Side-chain replacements in a minibinder for a Streptomyces helix-turn-helix transcriptional regulator

The target regulator: MTVTQTDGTGTALAVPIRVVLRASDAFLEHATGAYLQSHSGVDIVPQHGLPDVDVSVMLLHCLNDDWLRVLRQDAARAGGASVPVVVMADRVNEQQLTLAVEYGLTSFLYRSSSSLEQLLDAIIGASSGRSRFPNDLVGHLIAELGHQQRQQTLAQLSRRGGLAPREIEVLRMLSEGMNTLEISEKMSYSERTIKGIIHETVKQLNCKNRTQAVACAVRTGIL

The starting binder: PTEEEQLKMLVEFLERKIRKLERLLRFLQKELREEEEAFEKGRGSEDFIRDIKAWIEEAKRTIKVTKNAFGIFSRLYEQAKEARERQ

The two are predicted to dock like this:
């Protein structure tokens, strides 16, 4: 399925899906690229040449930590918003699949059970907002994210031993935009005491300042 | 719990995560404005301004990728619902 655009003469022109293609194997990259480009609805673009990419495709032996880092870097460069990623691989590091999804993975195909026609269908689907995952990976994603949710709960209980409840409450109030005077009034401590609590909290979190401490606390689930 | 119920729980978890990250982004943006004003008055730190800007960009990126995951799991949830309702 292609996006149709009129060129001003009244003749409808199919706008090809712009695809960046990466592979762990140069021969696989070339052969798959040739197949995809033989389809009039797909245009393979250089990795560094265009900011407007509709779909990113990765042909891998294993979706591993090295490729996860590539996904993270691409998501950071794009501002994280808009480029769906289709991975075709022999294997996946299941313990990191949820991070891959967070970094833009929208569809996954096993090479052993997927044809190039199915890859093309997945690319077309991704360009229009559809997702495709093998059933075993859907089950794994559900289980892993449920486990992650339980881990955050247990980590909060464990971190009470590392941060006192008053320290957590001060971080929360900072995150809500309250200054030290406002916090001191709400908690019925002196402002000097609140500043001391903040100092110790920042130190315990091994952060440079209160701003980083708040950011760290949100990212790790303390908040 | 059924696959549908687990997907629903996951969608709700991701939604809460997005809300927390958006609150963090607003906090960081306010911190940046305050530090930039202090710098114009001769008290702020260029290094701190640079750090806050980096944390803002990371939060923006994390929000966008988390929204991508939310979209995926929401679609999978609706597909599971539709399959159950047809049966």
């Amino acid at each position: 399925m292609t996006v149709t655009q009129t060129d001003g003469t009244g003749t409808a022109l199919a706008v090809p899906i712009r695809v960046v293609l990466r592979a762990s194997d140069a021969f696989l990259e070339h052969a798959t690229g040739a197949y995809l480009q033989s389809h009039s609805g797909v245009d393979i673009v250089p990795q560094h040449g265009l900011p407007d990419v509709d779909v990113s495709v990765m042909l891998l032996h294993c979706l591993n930590d090295d490729w996860l880092r590539v996904l993270r870097q691409d998501a950071a460069r794009a501002g994280g918003a808009s480029v769906p990623v289709v991975v075709m691989a022999d294997r996946v590091n299941e313990q990191q699949l949820t991070l891959a999804v967070e970094y833009g993975l929208t569809s996954f195909l096993y090479r052993s059970s997927s044809s190039l026609e199915q890859l093309l269908d997945a690319i077309i689907g991704a360009s229009s907002g559809r997702s495709r995952f093998p059933n075993d990976l859907v089950g794994h994603l559900i289980a892993e994210l449920g486990h992650q949710q339980r881990q955050q709960t247990l980590a909060q209980l464990s971190r009470r031993g590392g941060l006192a409840p008053r320290e957590i409450e001060v971080l929360r109030m900072l995150s809500e935009g309250m200054n030290t005077l406002e916090i001191s009034e709400k908690m019925s401590y002196s402002e000097r005491t609140i500043k001391g609590i903040i100092h110790e909290t920042v130190k315990q979190l091994n952060c440079k300042n209160r701003t980083q401490a708040v950011a760290c606390a949100v990212r790790t689930g303390i908040l | 719990p059924t696959e549908e119920e687990q997907l629903k729980m996951l969608v709700e978890f991701l939604e809460r995560k997005i809300r927390k990250l958006e609150r963090l982004l607003r906090f960081l943006q306010k911190e940046l404005r305050e530090e930039e004003e202090a710098f114009e008055k001769g008290r702020g730190s260029e290094d701190f301004i640079r750090d806050i800007k980096a944390w803002i960009e990371e939060a923006k990126r994390t929000i966008k990728v988390t929204k991508n995951a939310f979209g995926i799991f929401s679609r999978l949830y609706e597909q599971a619902k539709e399959a159950r309702e047809r049966q």

The binder is 87 residues long and lays two helices across the target. One part of the site is largely hydrophobic and includes the target's Val101, Leu141, Ile142 and Leu145. Another sets the nonpolar Leu174, Val214, Ala215 and Val218 beside the polar Lys208, Asn209, Thr211 and Gln212. All replacements are in the binder, and every residue mentioned with a number above 87 belongs to the target.

The structures and binding outcomes here are all computed, and none has been measured. Each trial is compared with the parent sequence, meaning the best design up to that point.

Q: Would Phe27 to Gln, together with Arg61 to Leu, disrupt binding to the target?

A: Yes, predicted binding is severely disrupted, and the parent sequence stays. Phe27, on the first helix, rests against the target's Leu174, Ser175, Thr211 and Val214, while Arg61, on the second, has no consistent partner. The variant cannot be placed reliably on the target. Losing the aromatic ring is a plausible cause, but the trial does not separate the two replacements.

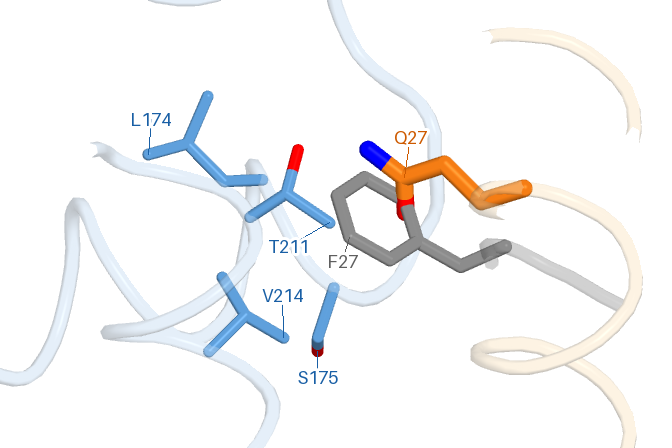
Phe27 to Gln, with the old side chain in gray, the new one in orange, and the target's Leu174, Ser175, Thr211 and Val214 in blue. Only one of the repeated predictions is pictured each time, with dashes for its possible hydrogen bonds; a bond that most other predictions lack is treated as absent in the text.

Q: Does Leu24 to Ile favour or disfavour binding?

A: It strongly disfavours binding in the model and is dropped. Leu24, on the first helix, sits against the target's Ala215 and Val218, and with isoleucine no dependable binding arrangement emerges. The two side chains are equal in size, but isoleucine branches closer to the backbone, which suggests that shape matters here as well as hydrophobicity.

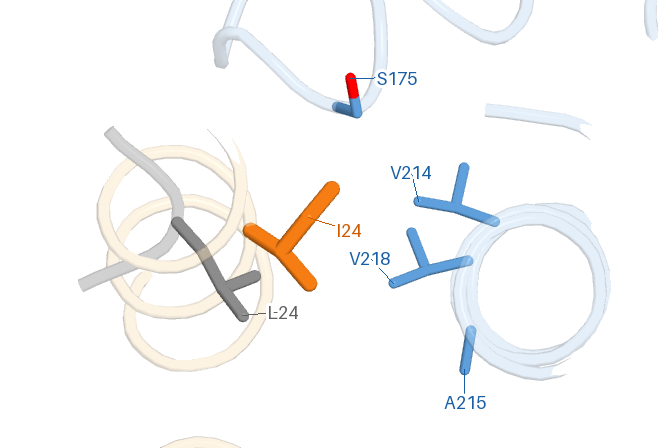
Leu24 to Ile beside the target's Ser175, Val214, Ala215 and Val218.

Q: Is a variant with Leu21 to Tyr and Phe73 to Val likely to gain or lose affinity?

A: It is predicted to gain a great deal, and both replacements enter the parent sequence. On the first helix, Leu21 only grazes the target's Val218, whereas tyrosine settles against it. On the second, Phe73 presses on the target's Leu141 and Leu145, whereas valine just reaches Val138.

The binder also shifts. Its Gln6 and Leu7 leave Ile142 and its Leu10 leaves Leu145, while Leu14 meets Ile142, Lys17 hydrogen-bonds to the Leu145 backbone, and Lys64 meets Glu102. More bulk in one place and less in another may let the helices seat better, though neither replacement can be credited alone.

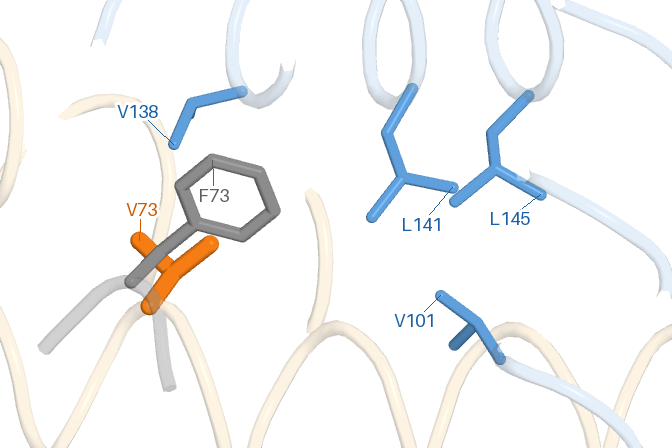
Phe73 to Val with the target's Val101, Val138, Leu141 and Leu145.

Q: Is binding impaired by Arg75 to Ser?

A: Not at all; predicted binding is enhanced, and serine is carried forward. Arg75, on the second helix, lies against the target's Arg130 and hydrogen-bonds to Ser131. Serine fits against both loop residues and bonds to the Ser131 backbone, while the binder's Ile72 takes over from Leu76 in touching Ser131. A small polar side chain probably allows a snugger approach to this loop.

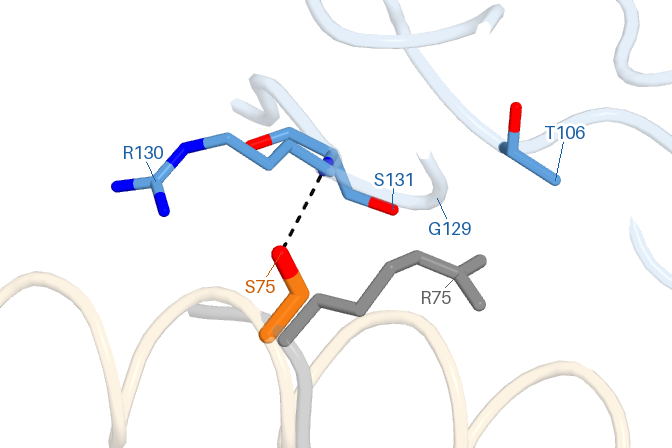
Arg75 to Ser near the target's Thr106, Gly129, Arg130 and Ser131.

Q: Do Leu28 to Val and Asn68 to Asp make a better binder, a worse one, or an equivalent one?

A: A worse binder, by prediction, so neither is kept. Asn68, on the second helix, leans on the target's Val101 and hydrogen-bonds to the backbone of Val101 and Glu102. Aspartate hardly reaches either. It cannot donate hydrogen bonds as the amide does, and its charge may be unwelcome near Glu102.

On the first helix, Val28 contacts the target's Thr211 more fully than leucine does. Elsewhere, the binder's Glu31 gains a salt bridge to Arg210, but Phe48 loses Thr211 and Lys64 loses Glu102. The missing backbone bonds seem the likeliest cause, although the aspartate is not tested alone.

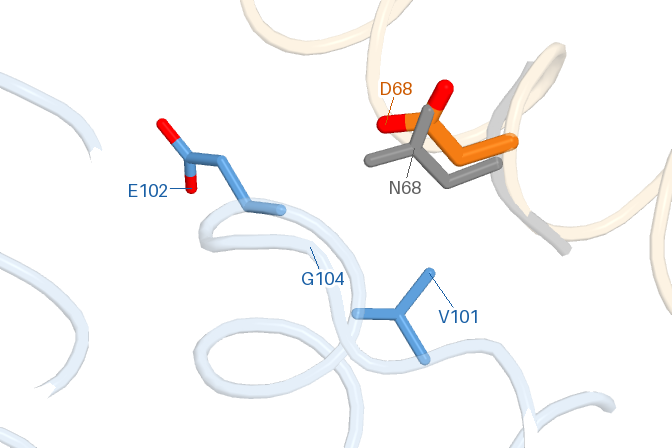
Asn68 to Asp beside the target's Val101, Glu102 and Gly104.

Q: So if I introduce Trp55 to Tyr, does binding go down?

A: No, computed binding holds about steady, and the parent sequence keeps tryptophan. Trp55, on the second helix, covers the target's Thr211 and Gln212. Tyrosine gives up Thr211 but stays on Gln212 and hydrogen-bonds to it, and the binder's Glu58 gains a salt bridge to Arg219. These polar gains may offset the smaller ring.

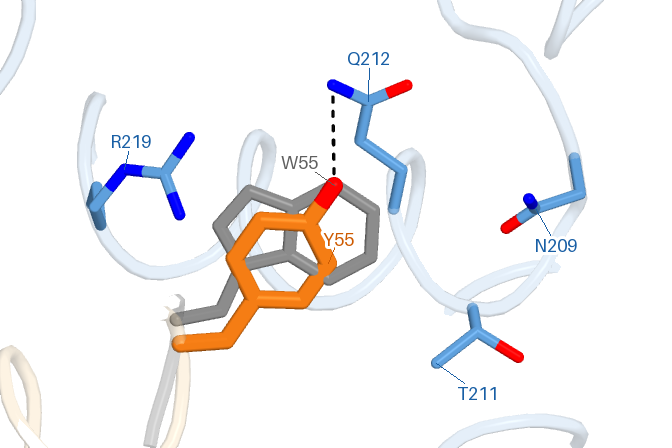
Trp55 to Tyr with the target's Asn209, Thr211, Gln212 and Arg219.

Q: Would Leu10 to Asn and Val65 to Leu disrupt binding?

A: No, the pair enhances modelled binding and joins the parent sequence. Asn10, on the first helix, touches the target's Ile142 just as leucine does. Leu65, on the second, keeps valine's partners: Thr98, Val101, Glu102 and Leu145. The binder's Phe13 gains contact with Leu145, and Lys64 loses its hold on Glu102. The longer Leu65 may fill its space better, but the contacts do not show which replacement helps.

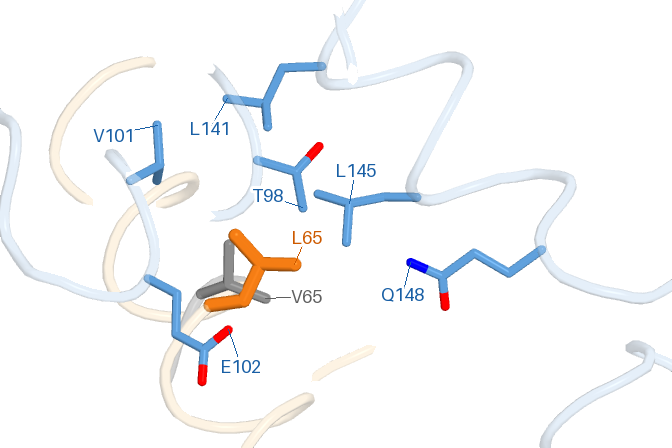
Val65 to Leu among the target's Thr98, Val101, Glu102, Leu141, Leu145 and Gln148.

Q: Does pairing Phe48 to His with Trp55 to Tyr favour or disfavour binding?

A: It does neither in the prediction, and the pair is left out. Phe48, on the second helix, lies over the target's Asn209 and Thr211, and histidine exchanges that packing for a hydrogen bond to Asn209. Tyr55 here retains both of tryptophan's partners, Thr211 and Gln212. The target's Arg210 gains a salt bridge with the binder's Glu31 but also has the like-charged Lys30 nearby, so the effects may cancel.

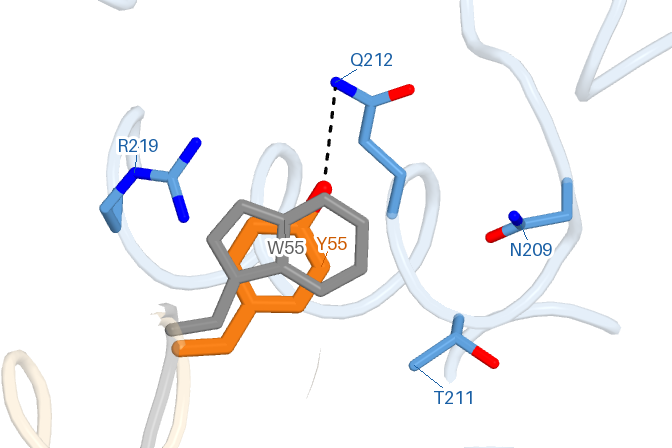
Trp55 to Tyr near the target's Asn209, Thr211, Gln212 and Arg219.

Q: Is the Ile52 to Ser variant likely to gain or lose affinity?

A: Likely neither; affinity is expected to hold, and the parent sequence is unchanged. Ile52, on the second helix, only brushes the target's Thr211, and serine makes no lasting contact. The binder's Glu3 loses a hydrogen bond to Asn135 and Lys20 its packing against Leu223, without evident cost. Position 52 appears peripheral.

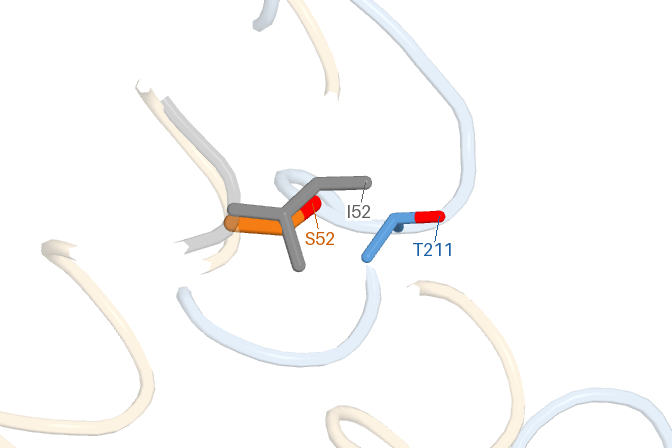
Ile52 to Ser with the target's Thr211.

Q: Is binding impaired by Phe48 to His with Lys64 to Arg?

A: No, predicted binding is preserved, though neither replacement is adopted. His48 keeps contact with the target's Thr211 but not Asn209. Where Lys64 scarcely meets the target's Glu102, arginine forms a salt bridge, as does the binder's Arg61. The bridges bring no net benefit, perhaps because charges must shed water to pair up.

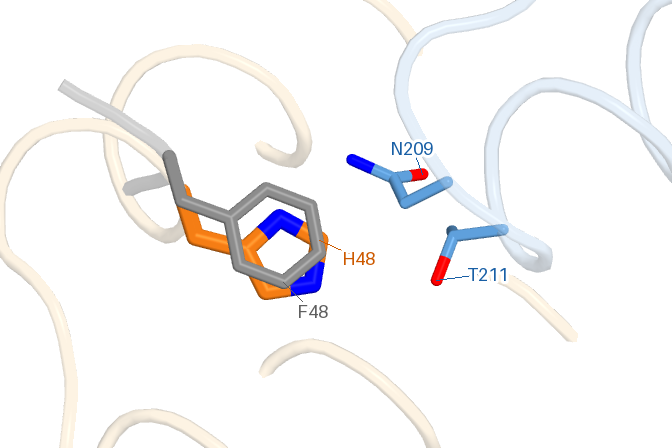
Phe48 to His beside the target's Asn209 and Thr211.

Q: With Trp55 to Gln and Ile72 to Leu, is the binder better, worse or equivalent?

A: About equivalent in the model, so the parent sequence stands. Gln55 only skims the target's Thr211 and Gln212, which tryptophan covers. Further along the second helix, Ile72 contacts Val101, Thr106, Ser131 and Phe133, of which leucine keeps only Phe133. The binder's Asp51 trades its salt bridge with Lys208 for a hydrogen bond to Gln212. The contacts do not explain why so much lost packing is tolerated.

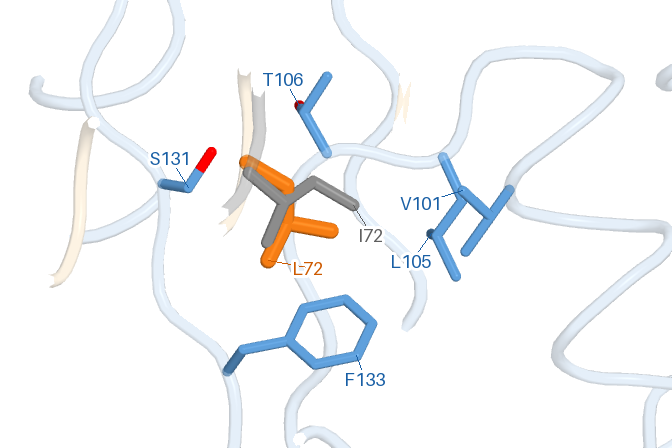
Ile72 to Leu among the target's Val101, Leu105, Thr106, Ser131 and Phe133.

Q: If I change Glu85 to Leu, does binding drop?

A: No, it is predicted to hold steady, and glutamate stays. Position 85 lies near the end of the second helix, where neither side chain engages the target consistently. Added hydrophobicity presumably has nothing to work against there.

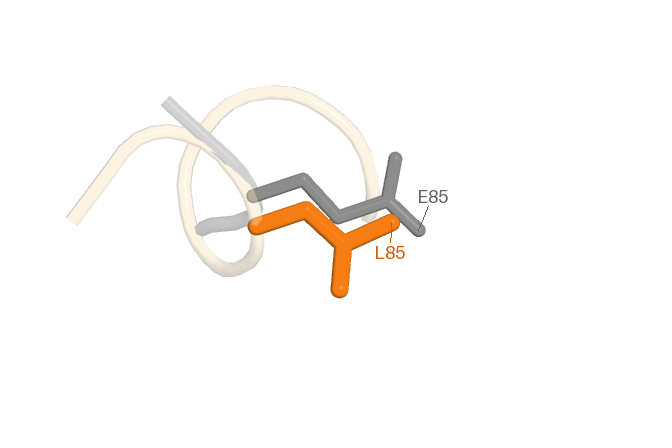
Glu85 to Leu, with no target residue close enough to be drawn.

Q: Would Phe27 to Trp disrupt binding?

A: No, modelled binding looks undisturbed, but the replacement is not taken up. Tryptophan keeps phenylalanine's contacts with the target's Leu174, Ser175, Thr211 and Val214 and adds a hydrogen bond to the Leu174 backbone. The patch seems to accommodate a larger ring without rewarding it.

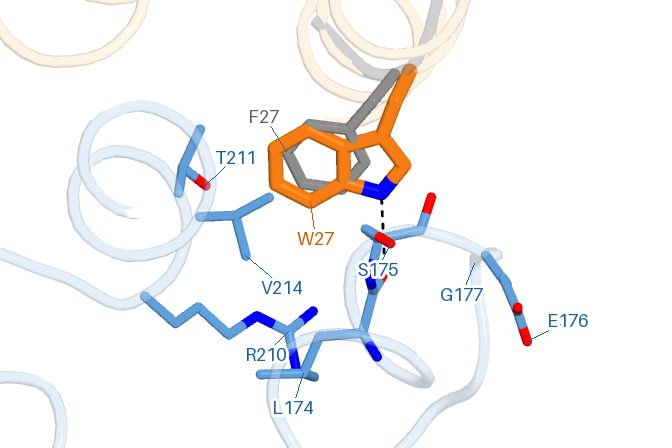
Phe27 to Trp with target residues including Leu174, Ser175, Thr211 and Val214.

Q: Do Lys17 to Tyr and Ser75 to Lys together favour or disfavour binding?

A: They disfavour predicted binding and are set aside. Like lysine, Tyr17 on the first helix touches the target's Leu145 and bonds to its backbone. Lys75 lies against Gly129 and Ser131 but lacks serine's Arg130 contact and its bond to the Ser131 backbone. The binder's Ile72 also loses Ser131, and Phe13 loses Leu145. This fits the idea that long side chains at 75 suit the loop less well, although Tyr17 may contribute.

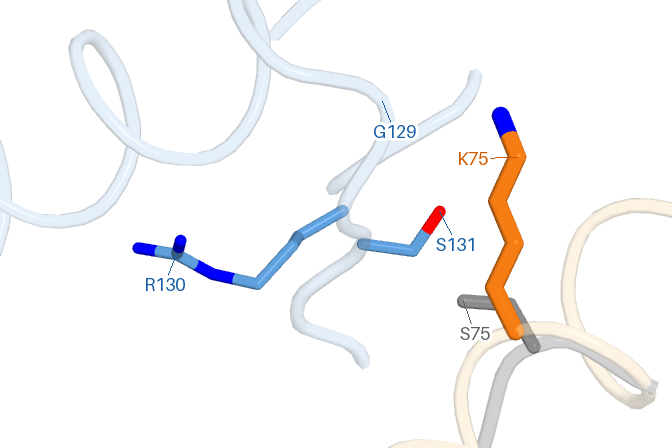
Ser75 to Lys beside the target's Gly129, Arg130 and Ser131.

Q: Is a variant with Phe27 to Val and Leu28 to Lys likely to gain or lose affinity?

A: Likely neither; computed affinity roughly holds, and the parent sequence is retained. Val27 loses the ring's contacts around the target's Leu174, and position 28 swaps a faint touch on Thr211 for one on Ser158. The binder shifts, bringing its Tyr21 and Trp55 onto Leu154 while Lys17 and Lys20 lose their bonds to the target's backbone. The new contacts may compensate, so the ring could still matter in the unshifted arrangement.

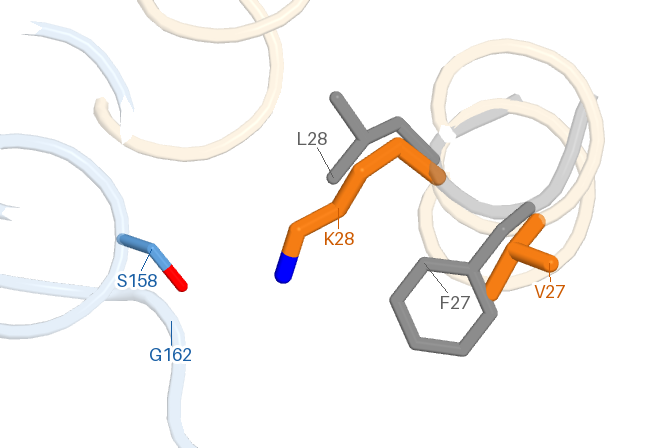
Phe27 to Val and Leu28 to Lys, with the old binder laid onto the new pose, near the target's Ser158 and Gly162.

Q: Is binding impaired by Phe27 to Trp with Asp51 to Glu?

A: No, it is preserved in the model, and neither is carried forward. Trp27 again keeps the ring's contacts and bonds to the target's Leu174 backbone. Asp51, on the second helix, forms a salt bridge with Lys208, whereas the longer glutamate only grazes Lys208, Asn209 and Gln212. Since Trp27 alone is neutral, that bridge probably contributes little.

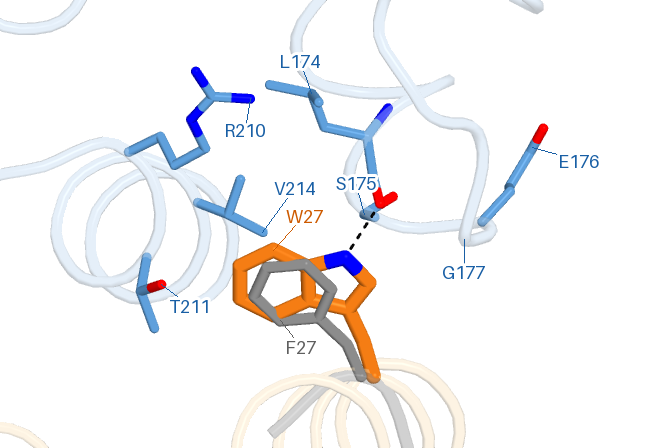
Phe27 to Trp near target residues including Leu174, Ser175, Thr211 and Val214.

The best design overall carries Leu10 to Asn, Leu21 to Tyr, Val65 to Leu, Phe73 to Val and Arg75 to Ser. It is predicted to bind far better than the starting binder, and its interface is modelled with confidence.

Its sequence: PTEEEQLKMNVEFLERKIRKYERLLRFLQKELREEEEAFEKGRGSEDFIRDIKAWIEEAKRTIKLTKNAFGIVSSLYEQAKEARERQ

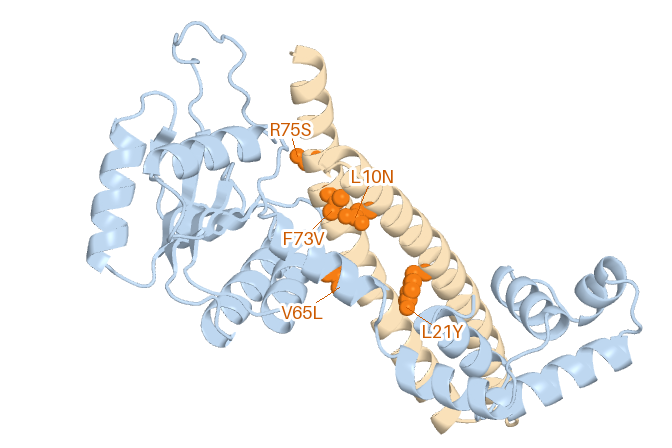
The whole final complex, with the target in pale blue, the binder in pale orange, and side chains that differ from the start as orange spheres.

On the binder's first helix, the predictions favour leucine at 24 against the target's Ala215 and Val218, and an aromatic ring, Phe or Trp, at 27 by Leu174 and Val214. Phe13, Leu14 and Lys17 cover the target's Ile142 and Leu145 region. Tyrosine at 21 is favoured in combination with the small valine at 73.

On the second helix, they favour leucine at 65, tested only alongside Asn10, and compact, neutral side chains that hydrogen-bond to the target's backbone: asparagine at 68 and serine at 75. Positions 48, 51, 52, 55, 64, 72 and 85 tolerate the replacements tried, and an extra salt bridge or hydrogen bond does not reliably improve predicted binding.

The predictions argue against isoleucine at 24 and long, positively charged side chains at 75. On the evidence of paired replacements only, they also argue against Gln27 with Leu61, and Asp68 with Val28.